Client: My target is the medium/long-chain acyl-CoA thioesterase YigI from Burkholderiales: MHAPDPDYKHVVERGFRDAAFLNDIGITLVDCGPGWCESTLRIGPRHLQHTGVIHAGVQSTLADHTAGGAAMTVTPADGVILTVEFKMQLLRAALGDNLWCRAQVLKPGKAFHVVESEVYAMKGGKKTLVSKLGGTMAVVPRNVP

My starting design is a 63-residue minibinder: RERRLSVGEIIMRAFRREYRKNGTDSYTADDYALFVSFFASTGQYDVARFFFDAYLQKAREER

A model of the two together, with the target as the first chain:
């Protein structure tokens, strides 16, 4: 996978650091490279739904933003990423100490990138796939109003 | 002035900017297929038809 912007790591880092919603939830970047991005979330009481499992909305936010990060790594410097659509599949009860997410660009494009995220719950060194996102990201110019 | 563009309007502006450069050669057949899918899903059938014609042209050239 090719990264057309040599500064893509800083762009992705800013995208996580400057996102107020991510900061409120506690989502942080782990690392990224050409066509991929990884993030994490330390689980606290505010992330849990009434059943004691991690809220689907928290998982969706983590998966979507990380997929946007992956898409940014293959986007030219004058482009930004806009989520067009995604589907979230909740596979297992999300329980653990933190979530870890890995997103990949399945098919890069000039107008759209097709992306995927996998969300894992981490506990005691064990990694369990708990949800998955498939989605489409539009590439748009940075200066669109 | 605060004007809120729809996702479709943002995508069309990006498209027109690139289209001015090289016409249908600005994008691949795969990109055009996704333009069709997006605009059809929002009920913008005339727009989707335009992109479908561009898709057919590019698909022939890439084969």

What is the site like?

Consultant: The target's strands offer a largely hydrophobic surface, including L82, V84, F112, A138, V140 and P141. Its loops add G109, K110, A111, V144 and P145, and K107 and K110 supply positive charge. Every residue I number above 63 is the target's, and the rest are the binder's. All structures and outcomes here are a structural model's predictions, plausible but unverified. Each step is compared with the incumbent, the best design so far.

Client: Step 1 changes R to S at position 1, L to M at position 34 and V to A at position 47. What happens?

Consultant: It is superior by the score and becomes the incumbent. The starting design has no reliable placement on the target, but this one does, with M34 in helix 2 against target F112. S1 and A47 make no lasting contact. Flexible methionine may fit the aromatic ring better than branched leucine, though the three mutations share the credit.

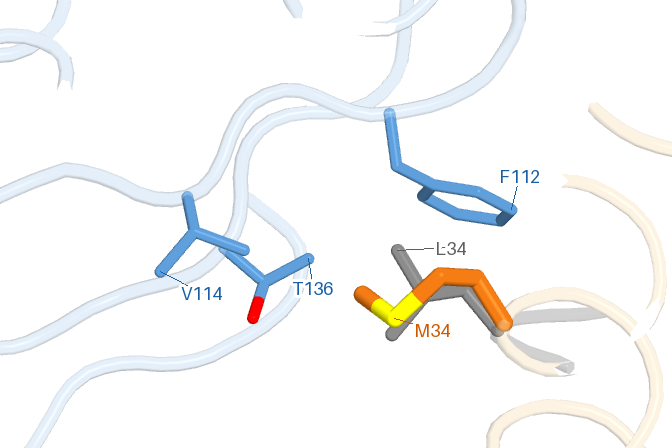
L to M at position 34 near target F112, V114 and T136, with the old side chain gray, the new one orange and target residues blue. Each close-up shows one of several predicted models, with close polar atoms joined by dashes; a bond that most other predictions lack is treated as absent in the text.

Client: Step 2 tries D to E at position 31 and E to K at position 61.

Consultant: That is inferior by the score, so the incumbent stays. D31 in helix 2 touches target A111 and hydrogen-bonds to the backbone of K110 and A111, while E61 in helix 3 has no steady partner. The variant cannot be placed confidently. Glutamate's extra carbon may be awkward in these surroundings.

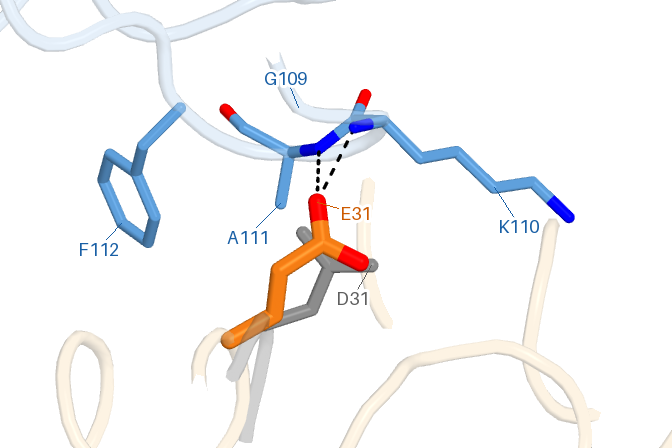
D to E at position 31, beside target G109 to F112.

Client: And step 3, with I to V at position 11, D to E at position 31 and A to S at position 40?

Consultant: By the model, it is less likely to bind. I11 in helix 1 rests on target F112 and A138, whereas A40 makes no regular contact. Trimming I11 while lengthening the hydrogen-bonding D31 could disturb both contacts, but the new pose is too uncertain to tell.

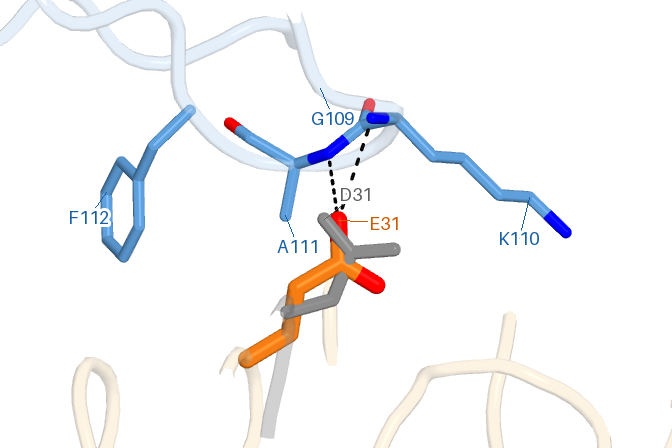
D to E at position 31, with target G109, K110, A111 and F112.

Client: Step 4 pairs A to S at position 14 with F to A at position 35.

Consultant: The pair is far inferior by the score. A14 in helix 1 nestles against target V140 and P141, and F35 in helix 2 covers A111 and F112. No dependable pose remains. Serine's hydroxyl may be unwelcome among nonpolar neighbours, but its effect is not separated from losing the ring.

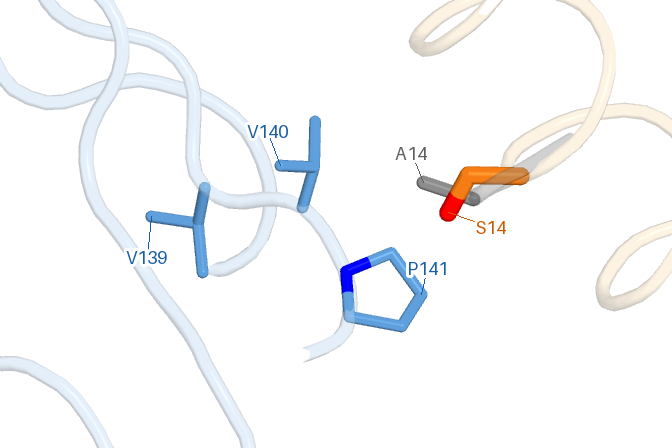
A to S at position 14, near target V139, V140 and P141.

Client: Step 5 has I to Q at position 10, Y to E at position 27, M to Q at position 34 and F to I at position 38.

Consultant: This is much less likely to bind, by the model. In the incumbent, I10 meets target L82 and V140, the loop residue Y27 meets K110 and A111, M34 meets F112, and F38 meets V84. Three become more polar and the fourth shrinks, so lost hydrophobic packing plausibly explains why no clear pose emerges.

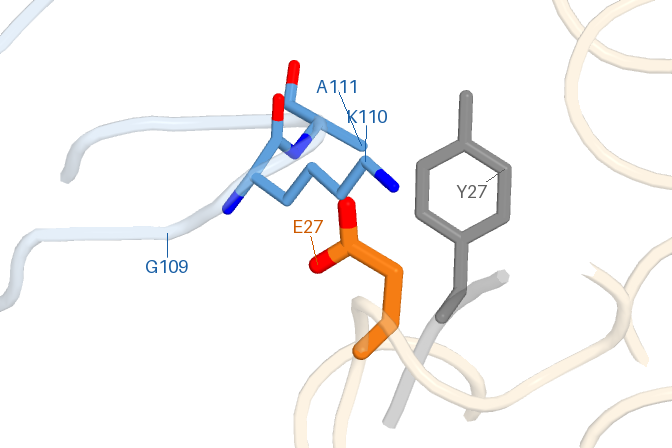
Y to E at position 27, overlaid on the incumbent's pose near target G109, K110 and A111.

Client: What about step 6, I to L at position 10 and F to L at position 38?

Consultant: By the score it is inferior. I10 in helix 1 and F38 in helix 2 together cover target L82, V140 and V84, and with leucines the placement turns uncertain. Both positions stay hydrophobic, which suggests that shape matters in at least one.

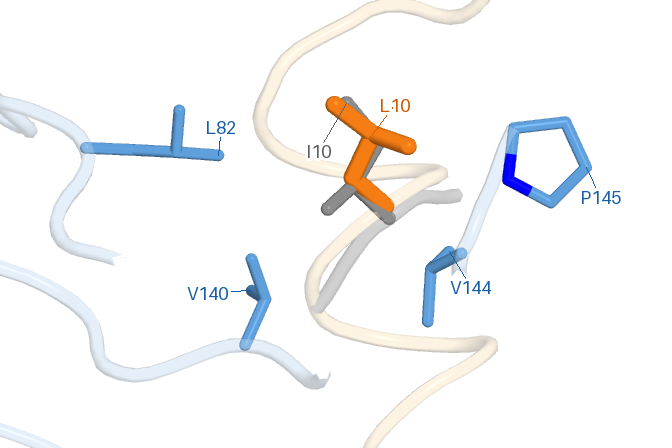
I to L at position 10, with target L82, V140, V144 and P145.

Client: Step 7 combines I to F at position 10, A to G at position 14, Y to F at position 27 and F to L at position 35.

Consultant: The combination is far inferior by the score. All four original residues touch the target, and the variant has no trustworthy pose. A ring might crowd target L82 and V140, while glycine removes the methyl facing V140 and P141 and can loosen a helix.

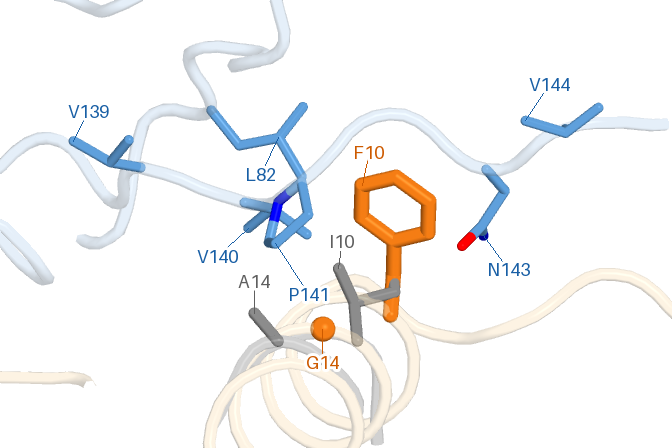
I to F at position 10 and A to G at position 14, near target L82, V140 and P141.

Client: Step 8 makes A to V at position 14, E to D at position 18 and F to H at position 35.

Consultant: Binding is much less likely, by the model, and the pose is unresolved. E18 in helix 1 forms a salt bridge with target K110, which shorter aspartate may struggle to reach. Valine may crowd V140 and P141, and histidine offers F112 a more polar neighbour.

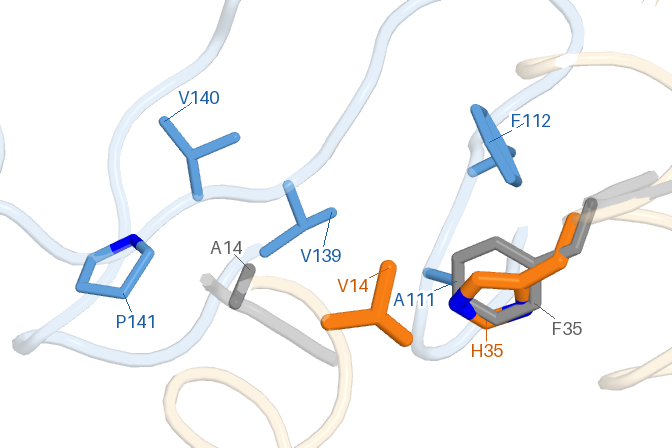
A to V at position 14 and F to H at position 35, overlaid on the incumbent's pose near target A111, F112, V140 and P141.

Client: Step 9 joins D to E at position 31 with F to A at position 35.

Consultant: Together they are superior by the score, and both are carried forward. E31 keeps the hydrogen bonds to the target backbone at K110 and A111. A35 still touches F112 but releases A111, and binder F15 now contacts both. Meanwhile I11 loses F112, R17 loses P141 and D30 loses K107. Each mutation also appears in inferior variants, so context matters: perhaps removing the ring makes room for glutamate and F15.

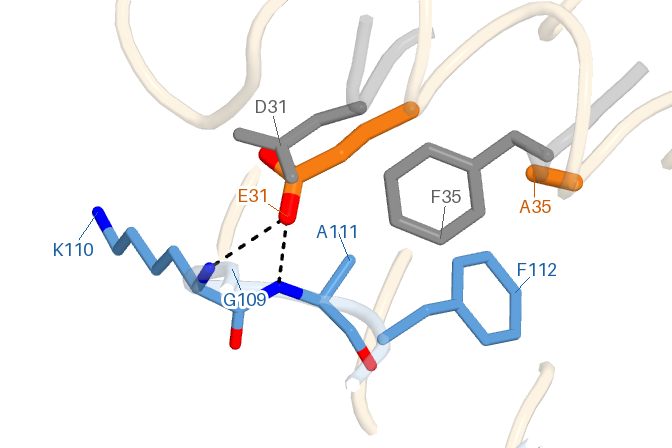
D to E at position 31 and F to A at position 35, beside target G109 to F112.

Client: Step 10 is A to S at position 14 and S to A at position 26.

Consultant: It is far inferior to the new incumbent by the score, with no settled pose. S26, in a loop, bonds to target K110 through its own backbone, which alanine could also do. That casts suspicion on a hydroxyl beside V140 and P141, although the loop's shape might change too.

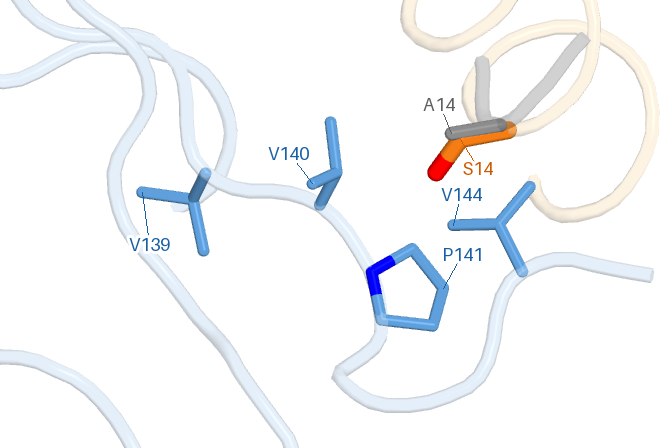
A to S at position 14, with target V139, V140, P141 and V144.

Client: Step 11 brings E to D at position 18, D to Q at position 25, E to M at position 31 and A to F at position 35.

Consultant: The model makes this much less likely to bind and cannot place it reliably. Methionine's side chain cannot replace E31's hydrogen bonds, aspartate may strain the bridge to target K110, and the restored ring may crowd F112. D25 has no steady contact to lose.

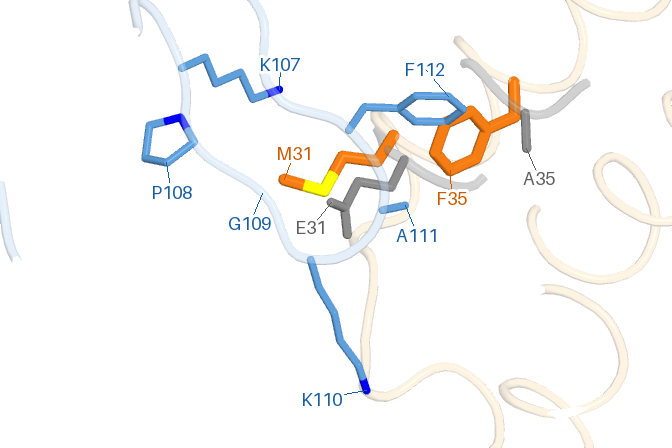
E to M at position 31 and A to F at position 35, overlaid on the incumbent's pose near target K107 to F112.

Client: How does step 12 fare, with L to M at position 5 and Y to R at position 27?

Consultant: It is far inferior by the score, and its position is uncertain. L5 only grazes target P145, while Y27 lies against K110 and A111. Swapping that ring for a positive charge beside a lysine seems the likelier problem.

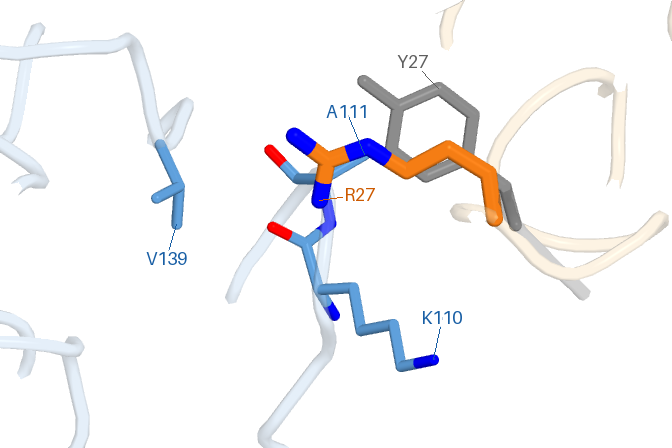
Y to R at position 27, near target K110, A111 and V139.

Client: Step 13 uses A to S at position 14, S to A at position 26 and Q to D at position 44.

Consultant: By the model, this is much less likely to bind. It repeats step 10 with an extra mutation at a loop position lacking stable target contact. That brings no rescue, and the contacts at positions 14 and 26 again give way to an undefined pose.

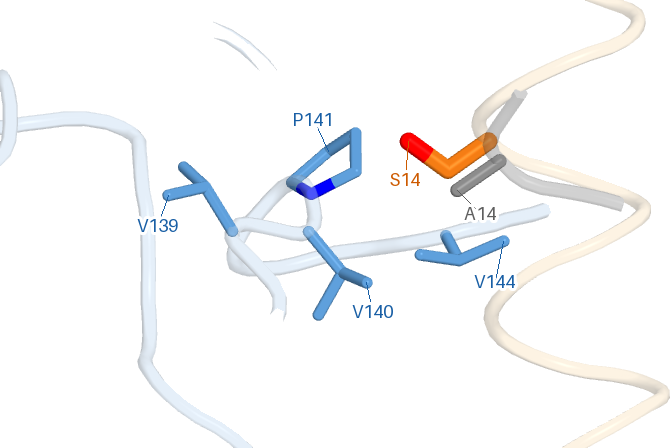
A to S at position 14, beside target V139, V140, P141 and V144.

Client: Step 14 has R to I at position 13, A to F at position 14, S to D at position 26 and M to D at position 34.

Consultant: By the score it is far inferior, and no convincing pose forms. R13 merely brushes target P145, and S26 contributes through its backbone. The stronger suspects are a bulky ring against V140 and P141 and a charge replacing methionine on F112.

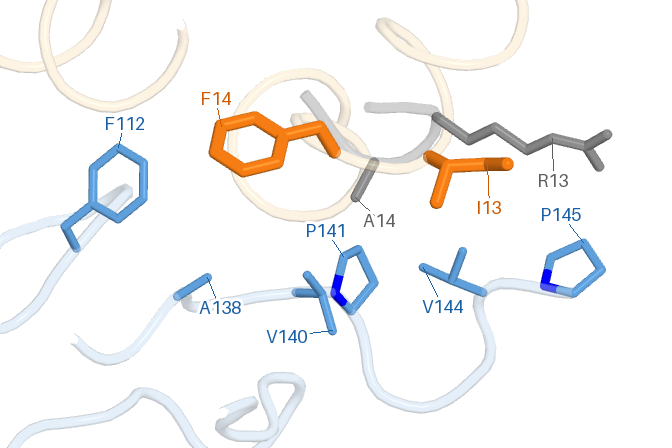
A to F at position 14 and R to I at position 13, overlaid on the incumbent's pose near target V140, P141, V144 and P145.

Client: Step 15 changes E to A at position 18 and E to I at position 31.

Consultant: The result is much less likely to bind, by the model. Nonpolar side chains can supply neither the salt bridge to target K110 nor the hydrogen bonds to its loop, which may explain the loss of a defined pose.

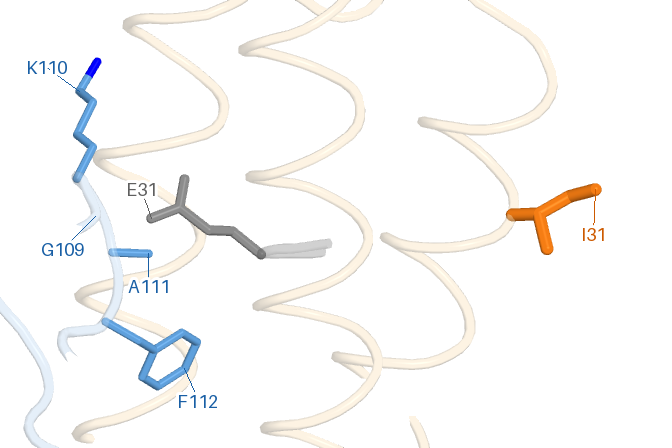
E to I at position 31, overlaid on the incumbent's pose near target G109 to F112.

Client: Step 16 tries I to V at position 11 and T to P at position 28.

Consultant: This is far superior by the score and takes over as incumbent. I11, by now against target L82, A138 and V140, gives way to a valine against F112. Neither residue at position 28 holds a target contact, though proline might stiffen the loop between Y27 and helix 2. The contacts alone do not explain so large a gain.

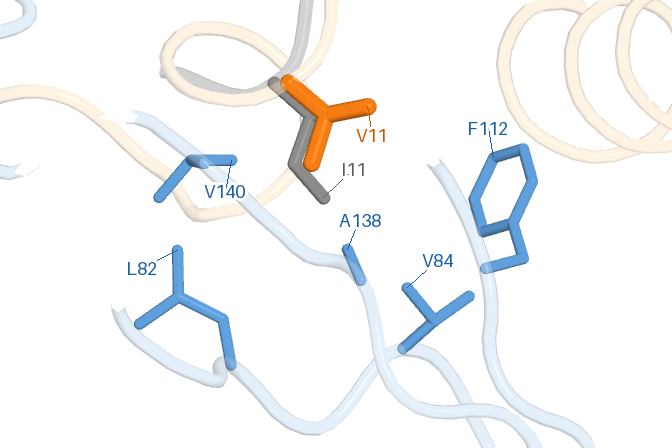
I to V at position 11, with target L82, V84, F112, A138 and V140.

Client: And step 17, I to L at position 10 with E to M at position 31?

Consultant: It is much less likely to bind, by the model, and lacks a reliable pose. The incumbent's E31 hydrogen-bonds to the target backbone at K110, A111 and F112, so losing its carboxylate is probably costly. Leucine may also fit L82 and V140 less well than I10.

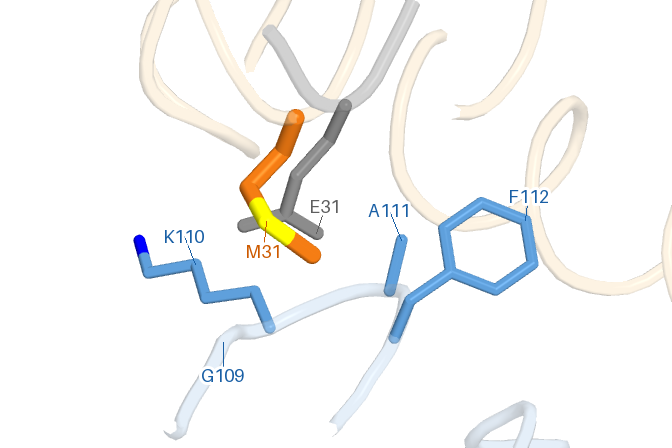
E to M at position 31, beside target G109 to F112.

Client: Step 18 makes E to M at position 2, F to M at position 15, R to A at position 17 and R to E at position 60.

Consultant: The set is superior by the score, and all four are kept. M15 in helix 1 preserves the contacts with target A111 and F112, perhaps fitting more flexibly. A17 drops arginine's faint contacts with P141, N143 and V144, and E31 stops packing against A111. Positions 2 and 60 have no steady contact either way, so the source of the gain is unclear.

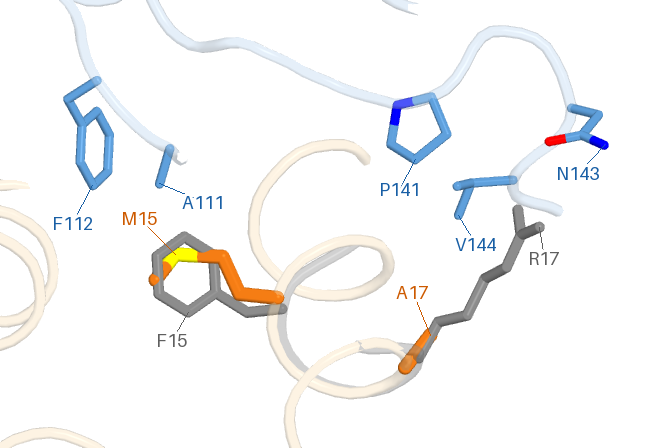
F to M at position 15 and R to A at position 17, near target A111, F112, P141, N143 and V144.

Client: Step 19 has G to A at position 8, T to V at position 24 and E to K at position 61.

Consultant: It is about level by the score, so the incumbent stays. These positions, in helix 1, a loop and helix 3, make no lasting target contact before or after, which fits the outcome.

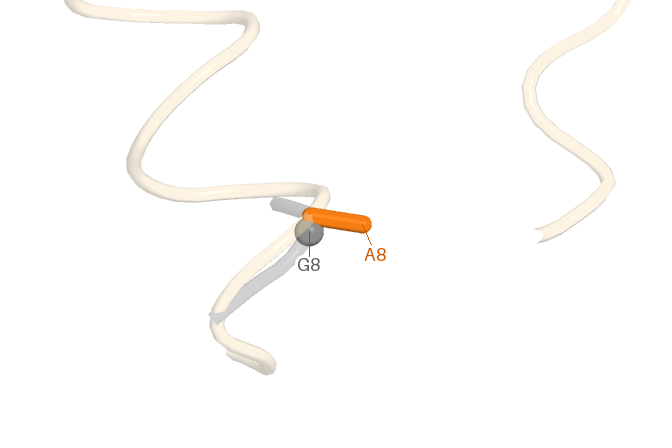
G to A at position 8, with no target residue close enough to draw.

Client: Which design is best overall?

Consultant: The one from step 18, which also carries the mutations of steps 1, 9 and 16. It is far superior to the start by the score, with a confidently predicted interface. Its sequence is: SMRRLSVGEIVMRAMRAEYRKNGTDSYPADEYAMAVSFFASTGQYDAARFFFDAYLQKAEEER

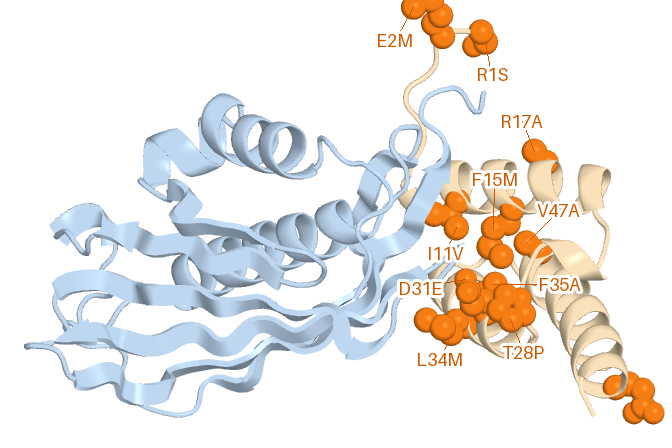
The final complex, with the target pale blue, the binder pale orange and side chains that differ from the start as orange spheres.

Client: What does this target want from a binder?

Consultant: The predictions favor a fitted hydrophobic face: V7 and I10 on target L82, I10 and a small A14 on V140, F38 on V84, and V11, M15, M34 and A35 around F112. Beside it, they favor E31 hydrogen-bonding to the target backbone from K110 to F112, Y27 and the S26 backbone against K110, and acidic E18 and D30 pairing with K110 and K107 respectively.

They disfavor variants that replace alanine at position 14, put nonpolar residues at 31, shorten E18, charge position 27, or make 10 and 34 polar. These mutations come in groups, so each preference is an inference, and neighbours are best judged together, as positions 31 and 35 illustrate.